# Mutating an antibody Fv against a bacterial excisionase

The target was a bacterial excisionase: MTITYVKLGWVKAKIIEQHKGFTDDALNRMRQTGKIVEGVHWKKVRGVVVYNYEKLDEYFDNDGIAA

The starting Fv, numbered sequentially along each chain, was: VH: EVQLVQSGAEVKKPGESLKISCKGSGYSFIHGVLHWVRQAPGQRLEWMGSINLLIGKPAYNQKFKDRFVFSLDTSVSTAYLQISSLKAEDTAVYYCARTLPFGSVYWGQGTTVTVSS VL: DIQMTQSPSSVSASVGDRVTITCSASQGIGKFVNWYQQKPGKAPKLLIYHASSLQSGVPSRFSGSGSGTDFTLTISSLQPEDFATYYCQYEQINDQTFGGGTKLEIK

Computed backbone of the complex, before any changes:
Amino acid sequence: MTITYVKLGWVKAKIIEQHKGFTDDALNRMRQTGKIVEGVHWKKVRGVVVYNYEKLDEYFDNDGIAA
Amino acid sequence: EVQLVQSGAEVKKPGESLKISCKGSGYSFIHGVLHWVRQAPGQRLEWMGSINLLIGKPAYNQKFKDRFVFSLDTSVSTAYLQISSLKAEDTAVYYCARTLPFGSVYWGQGTTVTVSS
Amino acid sequence: DIQMTQSPSSVSASVGDRVTITCSASQGIGKFVNWYQQKPGKAPKLLIYHASSLQSGVPSRFSGSGSGTDFTLTISSLQPEDFATYYCQYEQINDQTFGGGTKLEIK
Repeated sequence: MTITYVKLGWVKAKIIEQHKGFTDDALNRMRQTGKIVEGVHWKKVRGVVVYNYEKLDEYFDNDGIAA
Repeated sequence: EVQLVQSGAEVKKPGESLKISCKGSGYSFIHGVLHWVRQAPGQRLEWMGSINLLIGKPAYNQKFKDRFVFSLDTSVSTAYLQISSLKAEDTAVYYCARTLPFGSVYWGQGTTVTVSS
Repeated sequence: DIQMTQSPSSVSASVGDRVTITCSASQGIGKFVNWYQQKPGKAPKLLIYHASSLQSGVPSRFSGSGSGTDFTLTISSLQPEDFATYYCQYEQINDQTFGGGTKLEIK
């Protein structure tokens, strides 16, 4: 059986929590303190906050110590 | 190990300018927010503003928007604080601090600036 | 503009004492408060973030509480290395206001 991975794109916090383990509260704190960037990692669509899954994944995976 | 290393102490006269550097090492420089904080002798910590390391966008405390400029040179993993038209009340220790998404905070060692006639 | 009022401005205490430091915000700020320790000639060290969360590597004798406008830092049993100045800090993207500080001195 072949598993095909698809791009998730802009998703609500629940999807980020399911895949990355960050709660909605933790993501909110990151937004409110500017640690993730509006227009890059998150945006509001008609008052609803959505997150770019791939941009967060890239950002968090590269948040570590330089090789 | 993650470090922020600041440029050395400065002794200046009123009206002069200076540029403090804050070089990051041991860590990808594009993550998080870099803050400038000053502390005059015997006084509280005072937040001057910040610059987002991914996009280079500064945000200034209104008190510091006129004579203080934040900038980045990501090619050398360095943030800068430029102060123009120095005044005696600018005498302070200037810190850079870097806050990361997962809650880690790293502080530079501080740069002592003395402004006297 | 958020004002952070710290109390007391200084405390004289002995090793083993319990010390409580308070910080009041001029308006409700949720749990967006950090607590820092600063020793003379040194950069501040983060102790508590988001009002009550203990930073990695910080001894469990430090604790934080509060929400809204009133926040508390508690040191349950003072050690010799705890004599320092303590700051609360409001943390938002455009406002990182520090309190006036509390100097904790040996009695």

All structures were computed rather than measured, and each change in binding reflects how a prediction model rated that variant's interface.

1. The first candidate carried heavy V33T/L100I/F102L. In the starting design, V33 of CDR-H1 lay against target K35, while in CDR-H3, L100 grazed target K35 and D63, and F102 packed on target F22, M30 and F60. The candidate was predicted to bind more weakly and was dropped. L102 kept F22 and F60 but not M30, and T33 and I100 made only glancing contacts. Neighboring heavy P101 also left M30 and K35, suggesting a looser fit against this largely hydrophobic patch.

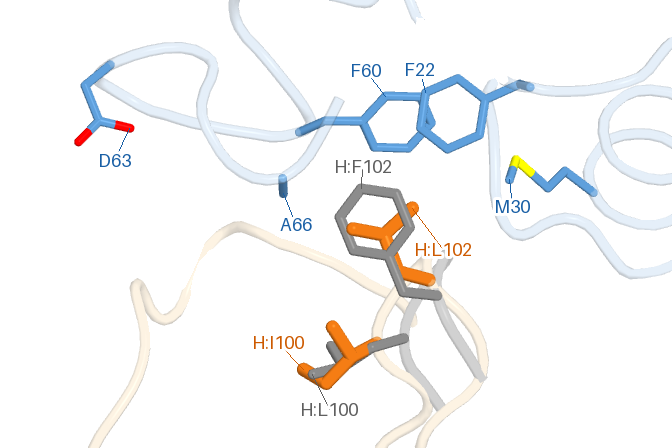
Heavy F102L/L100I near target F22, M30 and F60, with old side chains in gray, new ones in orange and target residues in blue. Each close-up shows one of several predicted models, with close polar atoms joined by dashes; the discussion ignores those that don't recur across predictions.

2. Heavy L54M/F102L changed a CDR-H2 leucine that rested on target V37, along with the phenylalanine on target F22, M30 and F60. Computed binding went down, so the parent stayed. M54 reached further, adding target V40, H41 and Y59, and L102 gained a backbone hydrogen bond to target D63. Yet heavy positions 101 and 102 again lost M30, a loss that the added contacts may not have repaid.

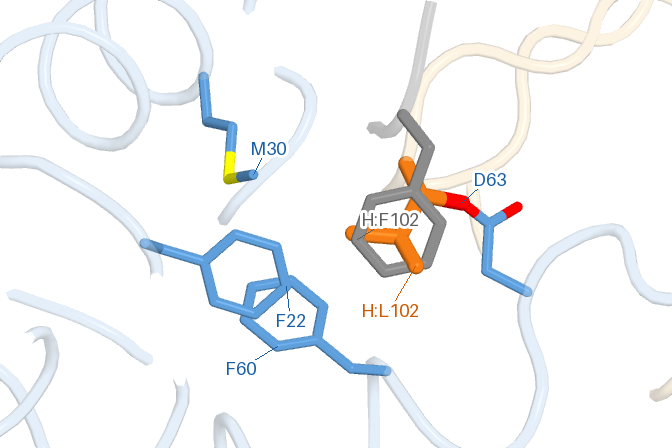
Heavy F102L beside target F22, M30, F60 and D63.

3. Heavy R98G/T99S was combined with light Q92H. In CDR-H3, R98 had no stable target contact and T99 only brushed target K35; in CDR-L3, Q92 packed on target Q32. Predicted to bind more tightly, this candidate became the parent. S99 formed a hydrogen bond to K35, and H92 added one to Q32 while keeping the packing. These polar pairings plausibly helped, although G98, still out of contact, might also have let the loop settle differently.

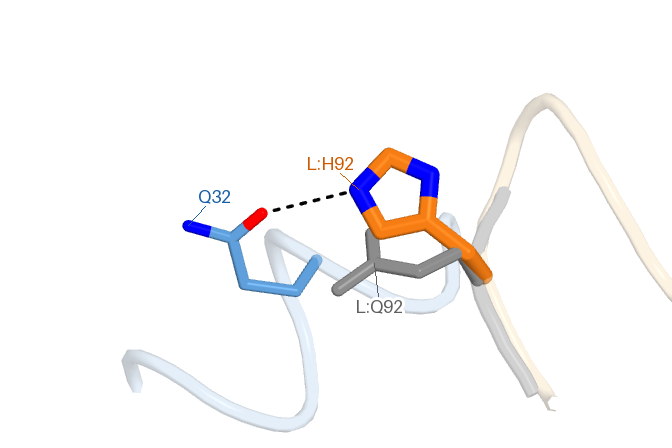
Light Q92H next to target Q32.

4. Heavy G32W/L100D/F102K replaced a CDR-H1 glycine whose backbone bonded to target Y59, a leucine now on target I65, and the phenylalanine covering target F22, M30, F60 and D63. The combination was predicted to be severely damaging and was discarded. W32 made no lasting contact, D100 left I65, and K102 retained only D63. Charged groups probably suited these hydrophobic surfaces poorly, and tryptophan may have been too bulky for the glycine's place.

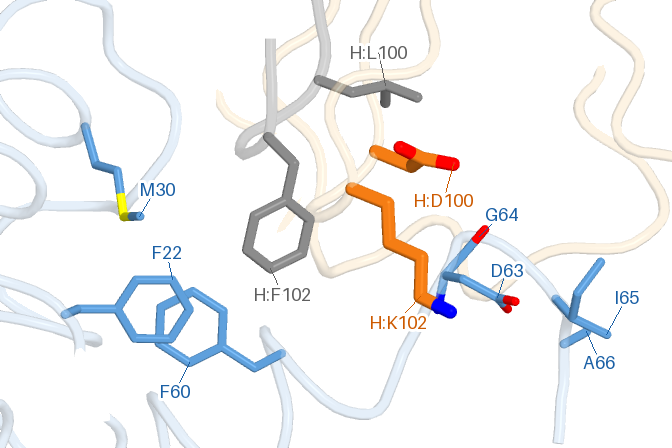
Heavy F102K/L100D with target F22, M30, F60, D63 and I65.

5. Heavy V33P altered a single CDR-H1 residue, which in this parent packed on target G34. Computed binding fell, and valine was kept. Proline still touched G34, but nearby heavy S28 and H31 lost their hydrogen bonds to the backbone of target N62 and Y59, respectively. Its ring restricts the main chain and may have shifted the loop, so that the cost appeared at neighboring residues.

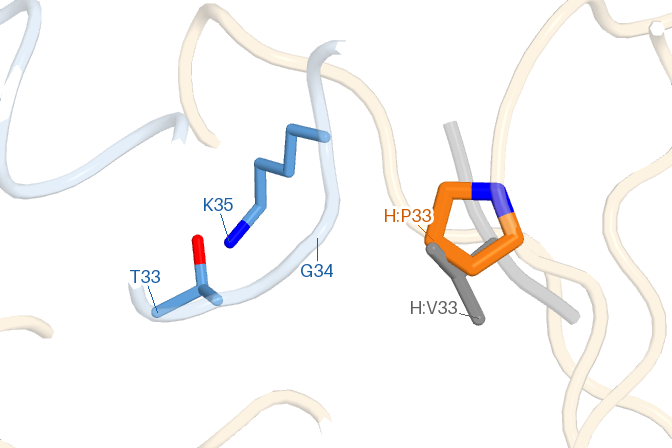
Heavy V33P alongside target T33, G34 and K35.

6. Heavy G26R/S28Y was joined by light E91W. In CDR-H1, G26 skimmed target G64 and I65, and S28 bonded to the backbone of target N62; in CDR-L3, E91 packed on target T33 and formed a salt bridge with target K35. The candidate was predicted to bind far more weakly and was set aside. It could not be placed reliably on the target, so its contacts were unknown. Tryptophan cannot form that salt bridge, but the bulkier heavy residues could equally have been responsible.

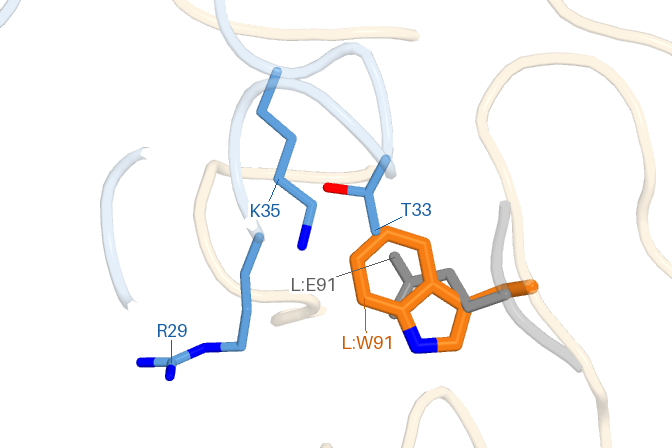
Light E91W, superimposed on the parent's pose, near target R29, T33 and K35.

7. Heavy S28R/G32D changed the serine bonded to the backbone of target N62 and the glycine bonded to target Y59. The pair was predicted to be damaging, leaving the parent in place. R28 held N62 through its own backbone and packed on target I65, but D32 found no steady partner, and heavy H31 lost Y59 as well. As with tryptophan, a side chain at heavy position 32 may have kept the loop from approaching Y59 closely.

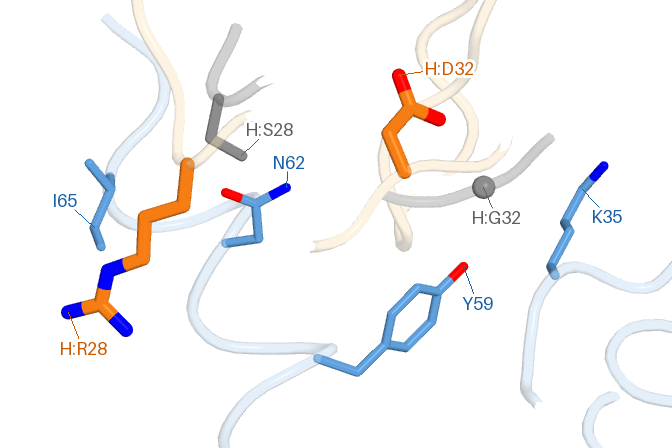
Heavy S28R/G32D with target Y59, N62 and I65.

8. Light Q96N shortened a CDR-L3 side chain that had no consistent contact with the target. Computed binding went up, and the mutation was carried forward. N96 made no steady contact either. Elsewhere, heavy L100 gained a backbone hydrogen bond to target K35, while heavy S28 lost target N62 and heavy L54 lost target V37. The benefit was presumably indirect, perhaps through the seating of CDR-H3, but the contacts did not clearly explain it.

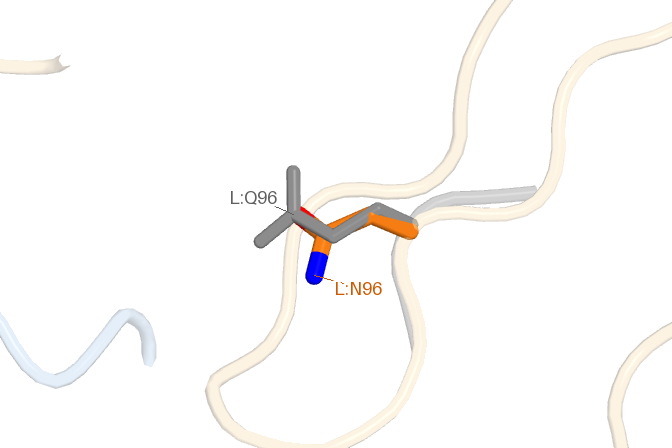
Light Q96N, with no target residue near enough to be drawn.

9. In heavy S28L/H31Y/L54S, the old serine had no stable partner, the histidine bonded to the backbone of target Y59 and packed on Y59, N62 and G64, and the leucine also lay on Y59. A much weaker complex was predicted, and the parent was retained. L28 gained a main-chain hydrogen bond with G64, but Y31 kept only packing on Y59 and N62, and S54 hardly reached Y59. Heavy L100 and P101 lost their hold on target K35. Thinner coverage of Y59 and K35 was a likely cause, though no one mutation could be blamed.

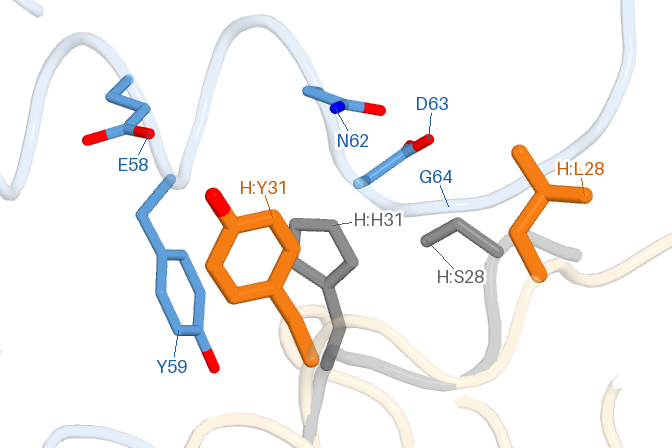
Heavy H31Y/S28L beside target Y59, N62, D63 and G64.

10. Heavy H31Y/S104R paired the same change to the histidine on target Y59, N62 and G64 with one at a CDR-H3 serine that lacked steady contacts. This was predicted to be advantageous, and the candidate became the parent. Y31 packed on target H41, Y59 and D63, and R104 formed a salt bridge with D63. Heavy S28 and I30 also engaged target G64, although heavy G32 gave up its bond to Y59. The charge pairing and repositioned CDR-H1 probably contributed, and H31Y's different fate in candidate 9 suggested that its value depended on the accompanying mutations.

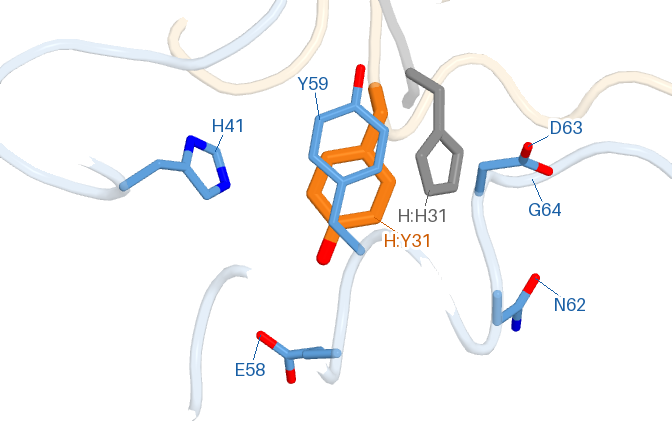
Heavy H31Y among target H41, Y59, N62, D63 and G64.

11. Heavy G26T/P101L replaced a glycine that now shared a main-chain hydrogen bond with target A66, and the proline packed on target M30, K35 and Y59. Computed binding dropped sharply, and neither mutation was kept. L101 preserved the proline's contacts and added target F60. However, T26 lost A66, heavy Y27 left target I65, and heavy I30 left target D63 and G64. CDR-H1 appeared to have loosened from the target's C-terminal tail, though losing proline's rigidity could also have mattered.

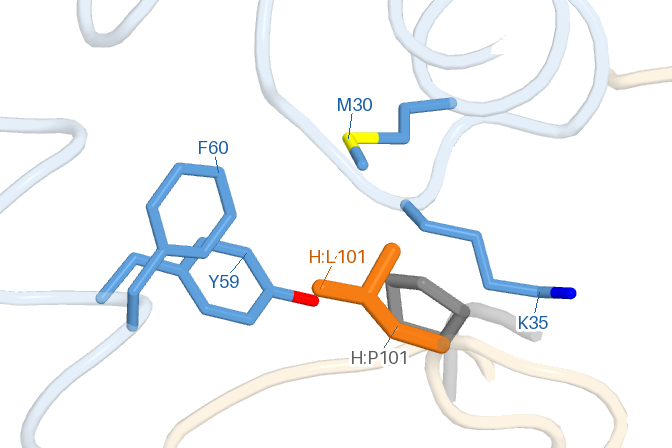
Heavy P101L against target M30, K35, Y59 and F60.

12. Heavy G26A/Y31W enlarged both the glycine bonded to target A66 and the tyrosine on target H41, Y59 and D63. The candidate was predicted to bind much more weakly and went no further. A26 had no stable contact, W31 settled on target E58, Y59 and N62, and heavy Y27 and I30 again lost the tail. The resemblance to candidate 11 suggested that heavy position 26 needed glycine's small size or backbone freedom, although neither candidate changed it alone.

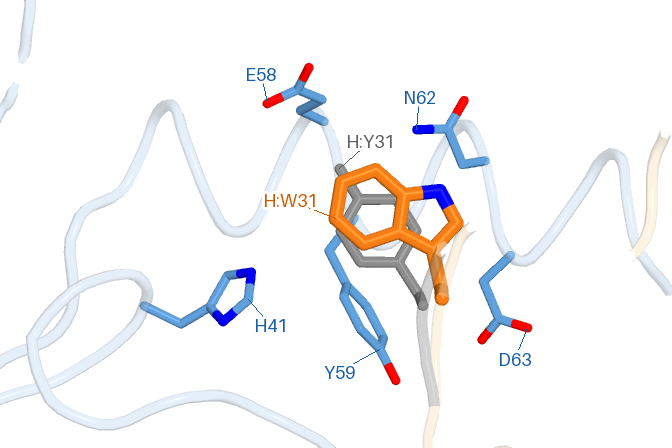
Heavy Y31W near target H41, E58, Y59, N62 and D63.

13. Heavy P101W came with light I93S. The proline sat on target M30, K35 and Y59, while the CDR-L3 isoleucine packed on target G34 and shared a main-chain hydrogen bond with target Q32. Computed binding fell steeply, and the parent stood. No dependable arrangement of the complex emerged. Tryptophan may have overfilled the proline's site, and serine offered less packing surface, but there were no contacts to test either idea.

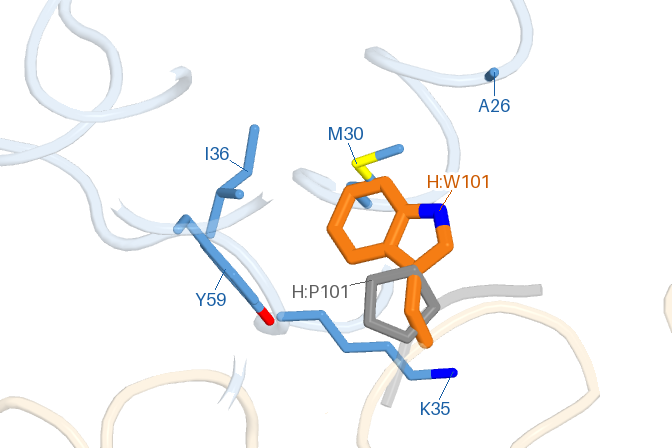
Heavy P101W, overlaid on the parent's pose, with target M30, K35 and Y59.

14. Heavy V33T/L100A was combined with light H92R. V33 lay on target K35; L100 bonded to K35 through its backbone and packed on target Y59 and I65; H92 both packed on and bonded to target Q32. The set was predicted to be highly damaging and was not adopted. T33 gained a hydrogen bond to the backbone of target G34, but A100 barely reached K35, and R92 kept only its packing. Heavy V2 and Y27 also left I65, suggesting that the leucine had helped hold the tail in place.

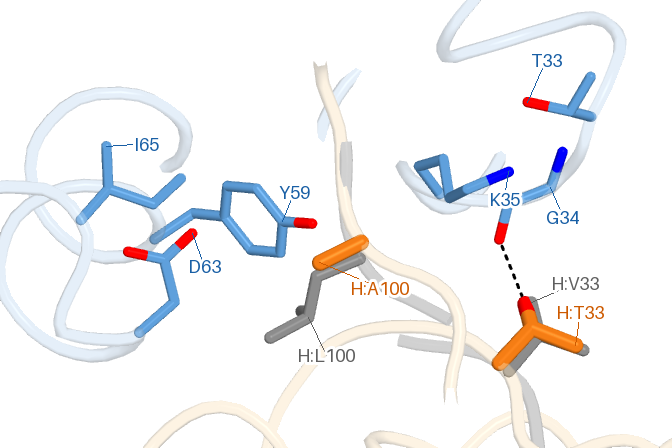
Heavy L100A/V33T with target G34, K35, Y59 and I65.

15. Heavy S28R/Y31R/G32D put charges into CDR-H1, where S28 bonded to the backbone of target G64, Y31 packed on target H41, Y59 and D63, and G32 just grazed Y59. Far weaker binding was predicted, so the parent remained. R31 formed a salt bridge with D63 and a hydrogen bond to the backbone of target N62. However, R28 lost G64, D32 had no steady contact, and heavy G26 lost target A66. The new charge pair apparently could not replace close main-chain pairing with the tail.

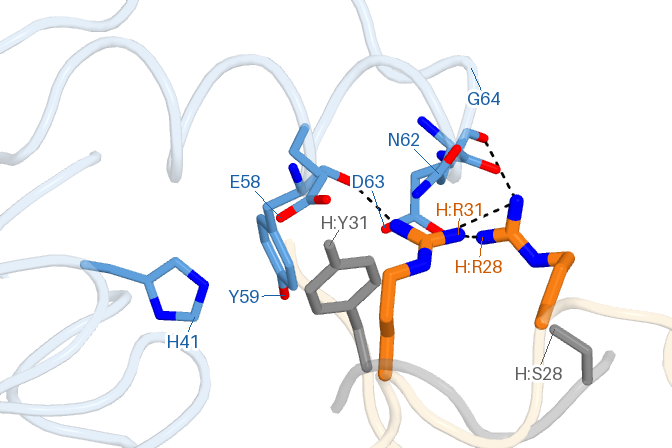
Heavy Y31R/S28R beside target H41, Y59, N62, D63 and G64.

16. Light F32Y added a hydroxyl to a CDR-L1 ring that packed on target R29, Q32 and T33. It was predicted to be tolerated, with binding essentially unchanged, and was not carried forward. Tyrosine touched the same helical residues and formed no new hydrogen bond, so the shared aromatic ring probably did the work.

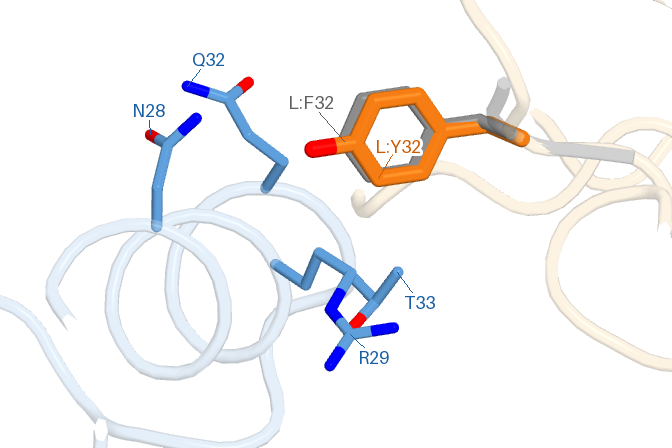
Light F32Y against target R29, Q32 and T33.

17. Heavy Y31F/L100F changed the tyrosine on target H41, Y59 and D63, and the leucine that contacted target K35, Y59 and I65. Computed binding went down substantially, and both mutations were dropped. F31 packed on Y59 and target N62, F100 kept only I65, and heavy G26 and S28 lost their hydrogen bonds to the tail. Either the missing hydroxyl or the larger ring at heavy position 100 could have displaced the loops.

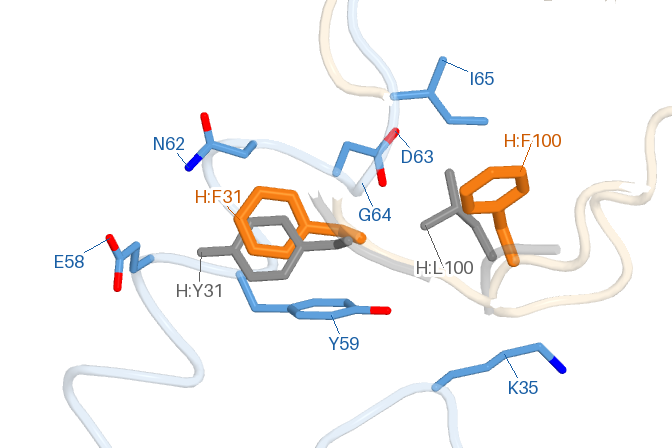
Heavy Y31F/L100F with target K35, Y59, N62, D63 and I65.

The best design was candidate 10, which carried heavy H31Y/R98G/T99S/S104R and light Q92H/Q96N. It had a confidently modelled interface and was predicted to bind far more tightly than the starting Fv.

Its sequence was: VH: EVQLVQSGAEVKKPGESLKISCKGSGYSFIYGVLHWVRQAPGQRLEWMGSINLLIGKPAYNQKFKDRFVFSLDTSVSTAYLQISSLKAEDTAVYYCAGSLPFGRVYWGQGTTVTVSS VL: DIQMTQSPSSVSASVGDRVTITCSASQGIGKFVNWYQQKPGKAPKLLIYHASSLQSGVPSRFSGSGSGTDFTLTISSLQPEDFATYYCQYEHINDNTFGGGTKLEIK

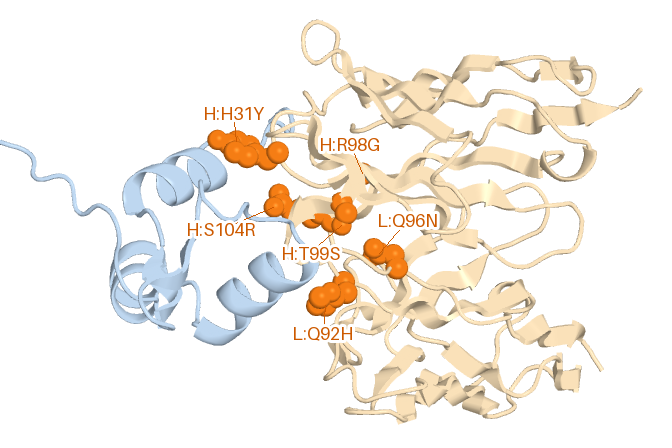
The final complex, with the target in pale blue, the binder in pale orange and side chains that differ from the start as orange spheres.

The predictions favored a hydrophobic CDR-H3 tip, with heavy F102 on target F22, A26 and M30, compact P101 on M30, K35 and Y59, and L100 on Y59 and I65. Around it they favored matched polar partners: light E91, heavy S99 and the heavy L100 backbone for target K35, heavy R104 for target D63, and light H92 and the light I93 backbone for target Q32. Either phenylalanine or tyrosine suited light position 32, while the shorter N96 helped the light chain without a steady target contact.

They also favored a close-fitting CDR-H1, with heavy G26 and S28 bonding to the backbone of target A66 and G64, Y31 on target H41, Y59 and D63, and aliphatic heavy L54 and I55 nearby on target V37. The changes to avoid were proline at heavy position 33 and, less certainly because they came in combinations, side chains at heavy G26 or G32 and altered size or charge at heavy positions 100 to 102. New contacts generally did not improve predicted binding when they came at the expense of target M30, K35 or the C-terminal tail.